The target is a DUF4440 domain-containing protein from Bacteroidota, possibly a single domain of it: MKKNKFLLLTFSLMVLAFMSCSESKPAAEPMEEPMEEVKAPDMAAIKTTIQEIENKFATATTNKDVDAVVAFYSDDAVSMSDDEPMVVGKEAIKKDIEEGMAKRKGDKITTFEVMGVYGSEDQVTETGKTIVKDKDGKVVYTGKYMAIWEKRNGEYLCIADISNADAPEKK

The starting binder is a nanobody, numbered sequentially along its chain rather than by an antibody scheme: DVQLVESGGGLVQPGGSLRLSCAASESISGIFGMAWYRQGPGEQRELVAVIAFGGYTNYADSVKGRFTISRDNAKNMVYLLMSNLRPEDTAVYYCNRGSSGPWGQGTQVTVSS

Predicted complex (target, then binder):
């Protein structure tokens, strides 16, 4: 097959003079699959979701349902409370919850109020308040907490929390 | 999917030692903590050791003082050093992030007298 020198010459003159400028348009080739850009998370929706989880957590706490409370924690979770050592792992957390609930006298109503949520959909840092009332509606405890929720297999699990009372316990 | 591959199991005499390894197929830098589990014949899988953020650890009562969990984030590795092995430590060992799955194939540890 013989190459046509005339065709090659004609093509070179036309393309170099004018078509090269037209071909430099970068918008002509989005041929690669676009990498999905990281979008800012919807923190209002996340806050609503975390508050719903905390409502269920509070109900389980109110009912002294150890297994239901423990189910909110991951197996590798860390729980930190004032006046005690760090509690590492879900089984140790379960034992700590069992001991705490055994000391809890009377019927108490626990609520958790989410103050703020931060981070990403996959890992949420929460700040919140705890209020505990007796049967008559008297506030008997107030406190605050920070918790980290991580989405694992489509569900948020608490992987770390820290809490303490607003005031020392009276004797 | 991040795959976790367990290795280092084998046949060992009572009182012996083994080091299990857990290798991740991708970076595990986003993982807060890691755990080792084991499952004996006809038994449910049980948590053996956990290493949490900051390197804090805890162990099942049956292995305290004999097993040590550690991690190397630069190599995407978690280890379980098992010492003074007993026949009741015979099981398939798994690593995971403390969820109900997915589980790898595990690595068999057999302690025979």
């Amino acid at each position: 097959m013989k190459k046509n020198k005339f065709l090659l010459l004609t093509f070179s003159l036309m393309v170099l003079a004018f078509m090269s400028c037209s071909e430099s348009k970068p918008a002509a080739e989005p041929m690669e699959e676009p990498m999905e850009e990281v979008k800012a998370p919807d923190m209002a929706a996340i806050k609503t979701t975390i508050q719903e989880i905390e409502n269920k957590f509070a109900t389980a706490t109110t009912n002294k349902d150890v297994d239901a409370v423990v189910a909110f924690y991951s197996d590798d979770a860390v729980s930190m409370s004032d006046d005690e050592p760090m509690v590492v792992g879900k089984e140790a957390i379960k034992k700590d919850i069992e001991e705490g609930m055994a000391k809890r006298k009377g019927d108490k109503i626990t609520t958790f109020e989410v103050m703020g949520v931060y981070g990403s959909e996959d890992q949420v840092t929460e700040t919140g308040k705890t209020i505990v009332k007796d049967k008559d509606g008297k506030v008997v405890y107030t406190g605050k907490y920070m918790a980290i929720w991580e989405k694992r297999n489509g569900e948020y699990l608490c992987i770390a929390d820290i809490s303490n009372a607003d005031a020392p316990e009276k004797k | 999917d991040v795959q976790l591959v367990e290795s280092g199991g084998g046949l060992v005499q009572p009182g012996g030692s083994l080091r299990l390894s857990c290798a991740a197929s991708e970076s595990i830098s986003g993982i807060f903590g890691m755990a080792w589990y084991r499952q004996g014949p006809g038994e449910q899988r049980e948590l053996v050791a956990v290493i949490a953020f900051g390197g804090y650890t805890n162990y099942a009562d049956s292995v305290k003082g004999r097993f040590t969990i550690s991690r190397d984030n630069a190599k995407n590795m978690v280890y379980l050093l098992m010492s003074n092995l007993r026949p009741e430590d015979t099981a398939v060992y798994y690593c995971n992030r403390g969820s109900s799955g997915p589980w790898g194939q595990g690595t068999q540890v057999t302690v025979s007298s």

All structures and binding outcomes here come from computation, not from measurement.

Is F32N, in the binder's CDR1, bad news for predicted binding? No, it is neither good nor bad, and the starting design remains the parent sequence. F32 rests against target I159 and A160. Asparagine keeps the I159 contact and adds a hydrogen bond to target E150, while binder F53 picks up target I148 and A160. These gains may offset the loss of the ring.

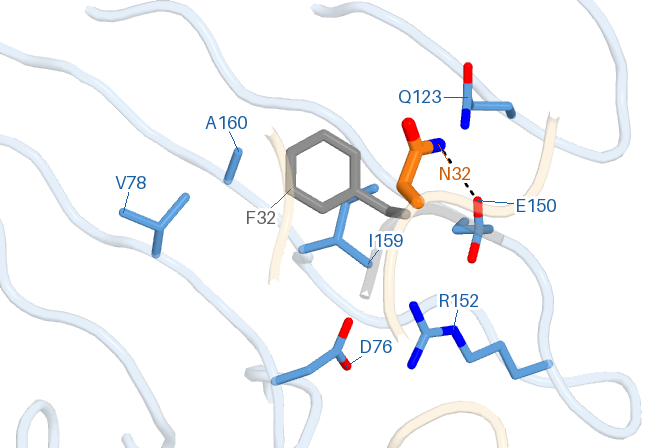
F32N near target E150, I159 and A160, with the old side chain gray, the new one orange and target residues blue. Throughout, dashed lines are the polar contacts of just the one model drawn; some don't hold up in repeat predictions, and the text doesn't count them.

Would you expect Y56M/N58S, both in CDR2, to loosen the binder's hold on the target? No, the predicted hold tightens, and this mutant becomes the parent sequence. Y56 lies against target M86, whereas methionine reaches both M86 and V88, plausibly because a flexible, nonpolar chain suits that greasy stretch of loop. Serine preserves the hydrogen bond from position 58 to the target's V88 backbone, and binder F32 gains contact with target V78. This mutant alone cannot tell us which mutation matters more.

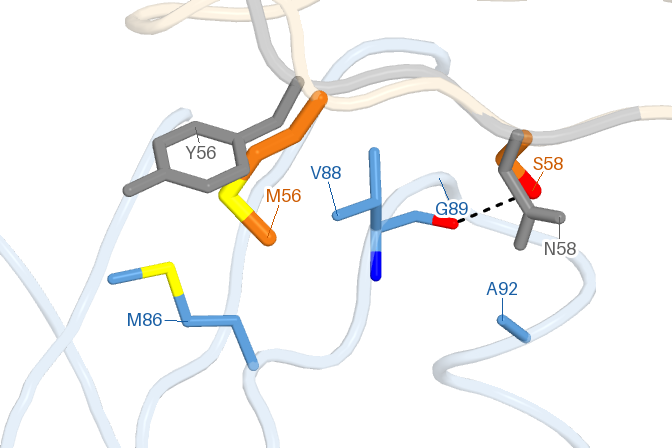
Y56M/N58S beside target M86 and V88.

In the model, does F53W/G98Y, spanning CDR2 and CDR3, tighten or loosen the complex? It loosens it greatly, leaving no reliable binding mode. In the parent sequence, F53 sits on target V78, M80 and M86, and the G98 backbone hydrogen-bonds to target R152. Both replacements add bulk, so crowding at either site is possible.

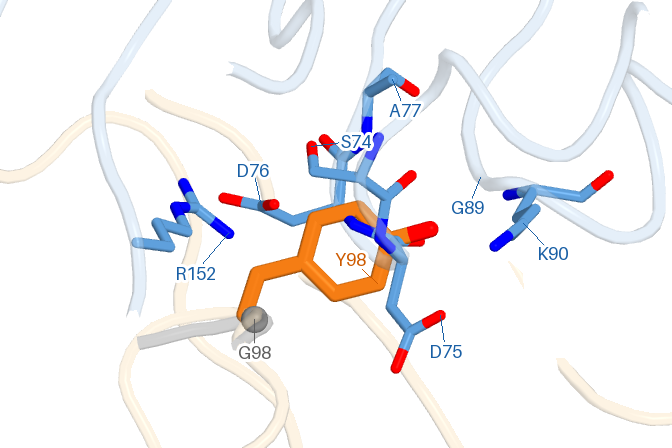
G98Y overlaid on the parent's pose, near target D75, D76 and R152.

May I ask whether V50E, in CDR2, is bad news for predicted binding? Yes, very bad: the model cannot place the binder with confidence. V50 lies against target D76. Glutamate would bring a negative charge up to that aspartate and its neighbor D75, so repulsion is a likely cause.

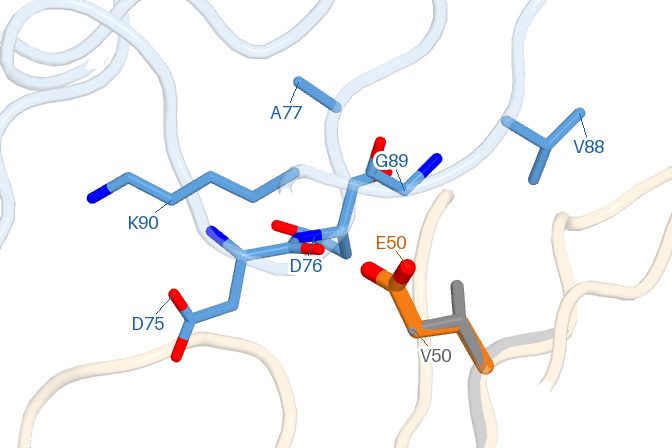
V50E overlaid on the parent's pose, near target D75 and D76.

Should S58T/G98V weaken the binder's grip? Yes, the predicted grip weakens sharply, and no convincing pose emerges. Binder S58 bonds to the backbone of target V88, and binder G98 to target R152. Threonine and valine both branch close to the backbone, which may be awkward at these sites, though their effects cannot be separated here.

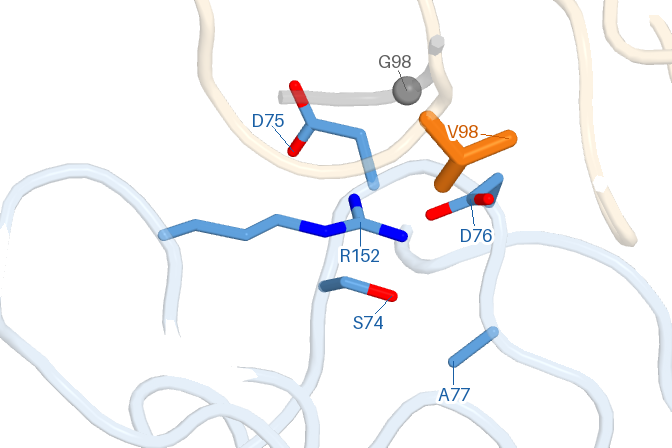
G98V overlaid on the parent's pose, near target D75 and R152.

Does G98D/G101Y, both in CDR3, make the modelled complex tighter or looser? Tighter, and both mutations enter the parent sequence. Where glycine offers only a backbone bond, D98 forms a salt bridge with target R152, touches S74 and hydrogen-bonds to the D75 backbone. G101 only grazes target N153, but tyrosine lies against both R152 and N153.

Binder S99 and S100 also gain backbone bonds to target D75 and N153, respectively. Together, these additions appear to outweigh the like charges of target D75 and D76 near the new aspartate, and the lost contacts of binder L47 with target D75 and binder F53 with target M80.

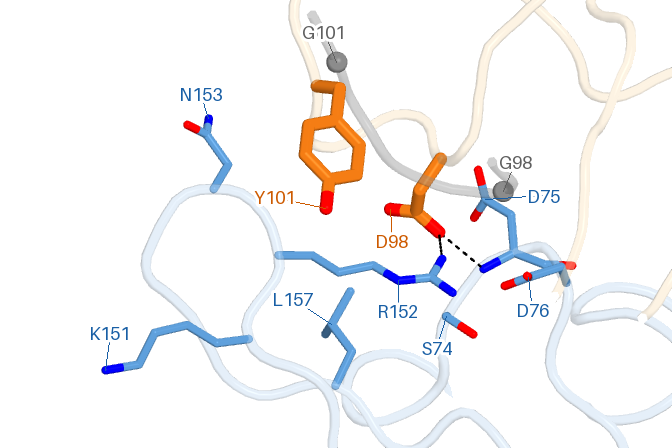
G98D/G101Y among target S74, D75, R152 and N153.

Is D98N/Y101D bad news for binding in the model? Yes, severely so, with no dependable pose. Asparagine has roughly the shape of aspartate but lacks the charge for a salt bridge to target R152. Meanwhile, position 101 loses the ring that covers target R152 and N153. Moving the negative charge along CDR3 apparently does not make up for these losses.

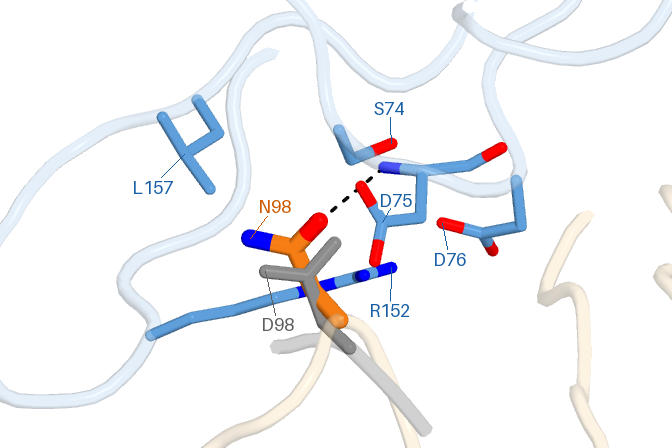
D98N near target D75, D76 and R152.

Would you expect S58V to loosen the hold? Yes, the computed hold is far looser, and the binder finds no trustworthy position. Serine touches target V88 and hydrogen-bonds to its backbone. Valine might seem a natural partner for another valine, but its side chain cannot hydrogen-bond, and its branching may fit poorly.

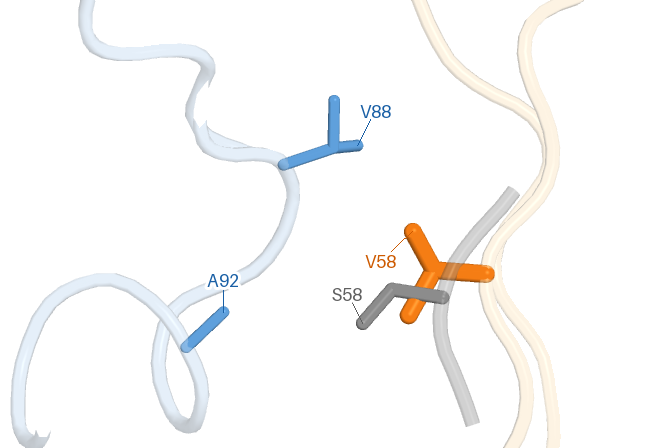
S58V beside target V88 and A92.

In the model, does M56K/S100Q, in CDR2 and CDR3, tighten or loosen the complex? It loosens it drastically, and the pose becomes uncertain. Lysine puts a charge where methionine meets the nonpolar target M86 and V88, which could be costly. S100 binds target N153 through its backbone, which glutamine retains, so the contacts offer no clear reason to blame that mutation.

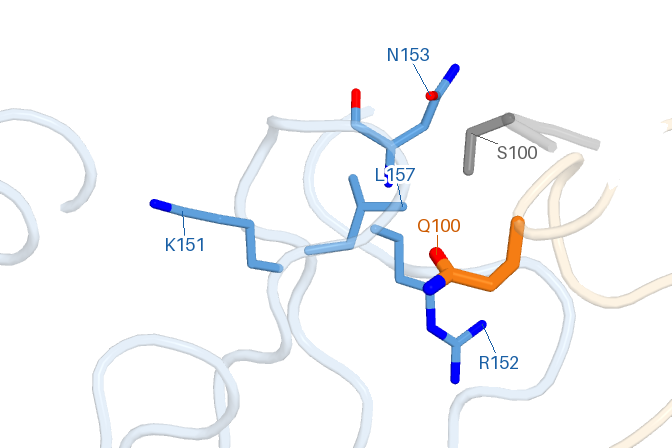
S100Q overlaid on the parent's pose, near target R152 and N153.

Might F32Y/G33R, both in CDR1, be bad news for predicted binding? Yes, very bad, as no credible arrangement is found. F32 nestles against target D76, V78, I159 and A160, and the G33 backbone hydrogen-bonds to target D76. Tyrosine adds a hydroxyl to a largely nonpolar patch, and arginine needs room that glycine does not. Either could disturb the fit.

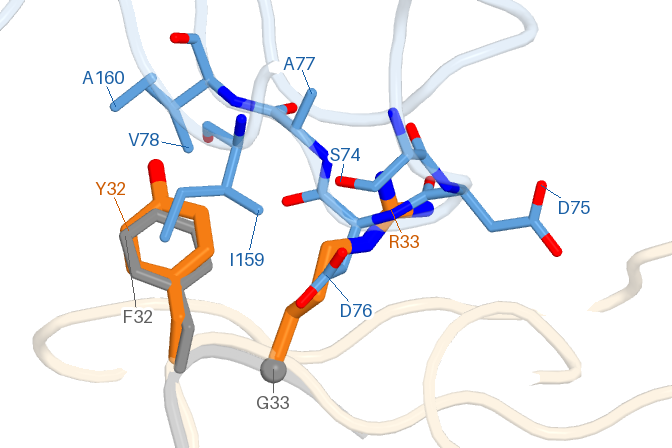
F32Y/G33R overlaid on the parent's pose, near target D76, V78 and I159.

Do you expect G33L/S99A, in CDR1 and CDR3, to slacken the binder's hold? Yes, the predicted hold is much weaker, without a well-defined pose. Leucine adds bulk where the binder's backbone approaches target D76. Alanine removes the hydroxyl with which S99, alongside its backbone bond, engages target D75. Both are plausible costs.

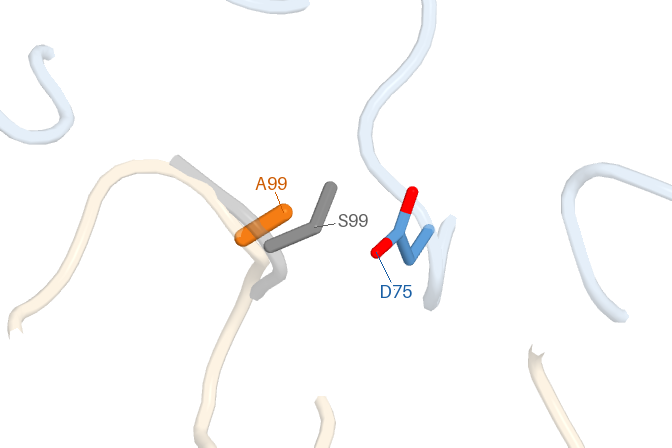
S99A overlaid on the parent's pose, beside target D75.

Does D98M tighten or loosen the computed complex? It loosens it greatly, and the model settles on no reliable pose. Methionine can replace neither aspartate's salt bridge to target R152 nor its polar contact with the D75 backbone. Because this mutation stands alone, it suggests that those interactions are worth more than relief from the neighboring negative charges.

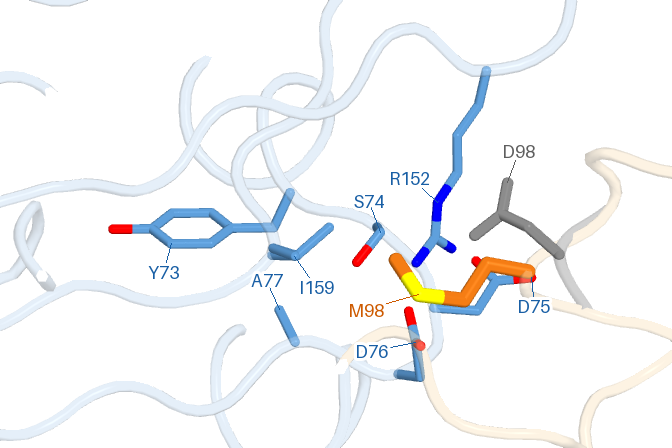
D98M overlaid on the parent's pose, among target D75, D76 and R152.

May I ask whether Y101R is bad news for modelled binding? Yes, it is a large setback, with no secure placement of the binder. Tyrosine lays a neutral ring against target R152 and N153. Arginine gives up that ring and brings a positive charge toward target K151 and R152, which probably repel it.

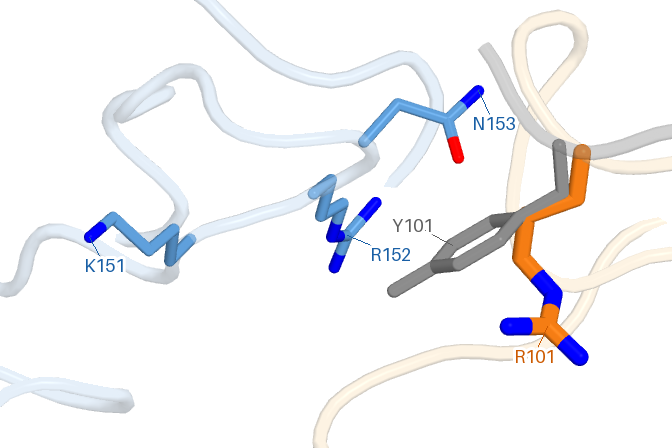
Y101R near target K151, R152 and N153.

Would you expect S100R, in CDR3, to loosen the hold? No, the predicted hold tightens, and this mutant becomes the parent sequence. Serine contributes only a backbone bond to target N153. Arginine keeps it, forms salt bridges with target D75 and E155, hydrogen-bonds to the backbones of A71 and Y73, and lies along L157.

A long chain with a positive tip seems well matched to these acids and backbone oxygens, despite target K90 nearby. Notice that arginine fares very differently at adjacent binder positions, presumably because they face different charges.

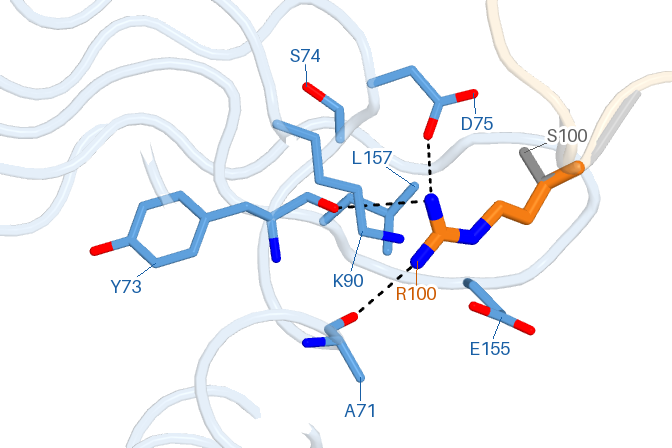
S100R among target A71, Y73, D75, E155 and L157.

In the model, does S58N, a return to the starting residue, tighten or loosen the complex? It loosens it, so serine stays. Both residues touch target V88 and bond to its backbone, so the local contacts do not explain the difference. Farther away, binder D98 loses its close packing with target R152, perhaps reflecting a small shift of the whole binder.

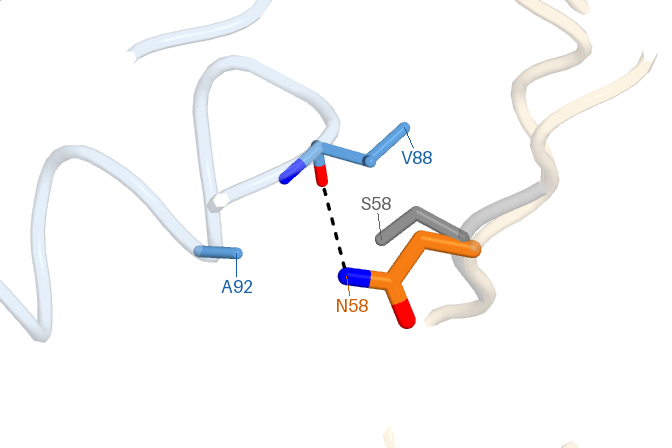
S58N beside target V88 and A92.

Is F32L/S99R, in CDR1 and CDR3, bad news for predicted binding? Yes, very bad. F32 touches target V78 and I159, and S99 hydrogen-bonds to target D75, but neither replacement keeps a consistent contact. Binder R100 also loses its bond to target Y73, and binder Y101 its contact with target N153. CDR3 seems to be unseated, though we cannot say by which mutation.

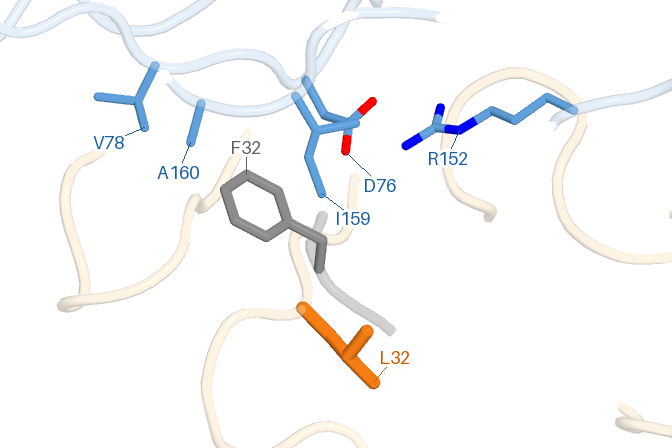
F32L near target V78, I159 and A160.

Should G33R on its own loosen the binder's grip? Yes, the computed grip is far weaker, with no believable pose. Although target D75 and D76 might attract an arginine, the parent sequence meets D76 through the G33 backbone. That close approach probably leaves little room for a large side chain, which would also fit the earlier mutants carrying arginine or leucine here.

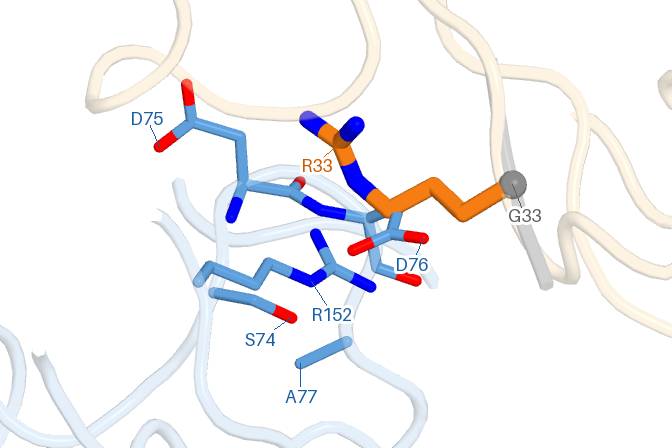
G33R overlaid on the parent's pose, near target D75 and D76.

Does R97S/Y101E, both in CDR3, tighten or loosen the modelled complex? It loosens it greatly, leaving the binder's placement unresolved. Serine gives up R97's salt bridge to target E150, though it also removes a like charge near target R152. Glutamate could in principle pair with R152, but it sacrifices the tyrosine's packing there. The cost cannot be assigned to either mutation alone.

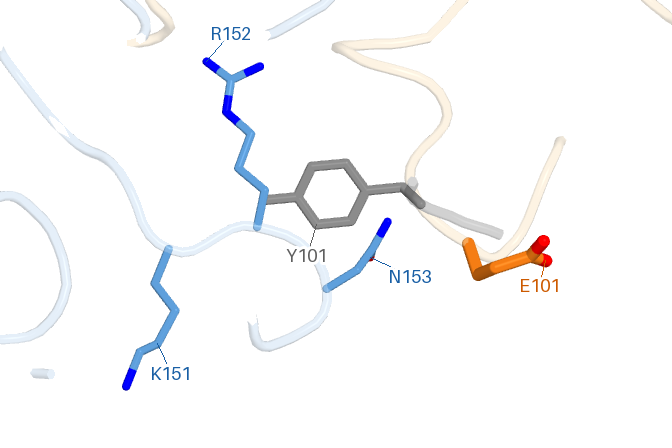
Y101E near target K151, R152 and N153.

The best design overall carries Y56M/N58S/G98D/S100R/G101Y. It is predicted to bind far better than the starting design, with moderate confidence in its interface. Its sequence is: DVQLVESGGGLVQPGGSLRLSCAASESISGIFGMAWYRQGPGEQRELVAVIAFGGMTSYADSVKGRFTISRDNAKNMVYLLMSNLRPEDTAVYYCNRDSRYPWGQGTQVTVSS

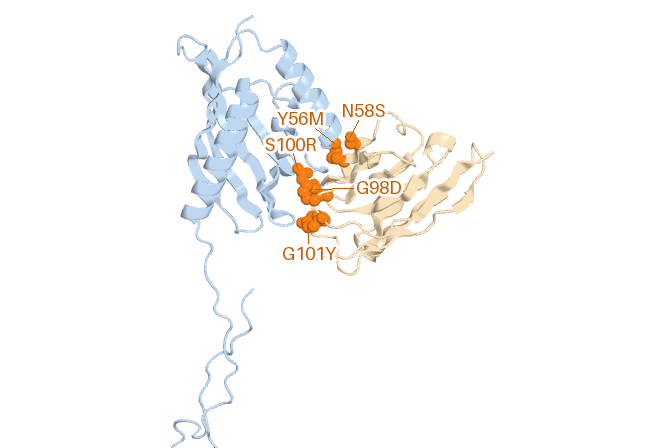
The final complex, with the target pale blue, the binder pale orange and the side chains that differ from the start shown as orange spheres.

The predictions favor a CDR3 matched to the target's charges position by position. R97 pairs with target E150, D98 with target R152, and R100 with target D75 and E155. Between them, S99 offers a hydroxyl to target D75, while the neutral ring of Y101 covers target R152 and N153. From the framework, binder Y37 hydrogen-bonds to target D75, and binder D61 pairs with target K95.

Elsewhere, the models favor nonpolar contacts and small residues at close approaches. Binder F32 and F53 cover target V78, with F32 also reaching target I159, although asparagine does about as well at 32 in the starting design. Binder M56 lies on target M86 and V88, and a small, polar S58 bonds to the target's V88 backbone. Next to target D76, the binder keeps glycine at 33 and an uncharged valine at 50.

Single mutations argue against arginine at binder position 33 or 101, glutamate at 50, valine or asparagine at 58, and methionine at 98. Paired mutations suggest, less firmly, avoiding extra bulk at 53, a charge at 56, acids at 101, and the loss of R97 or S99.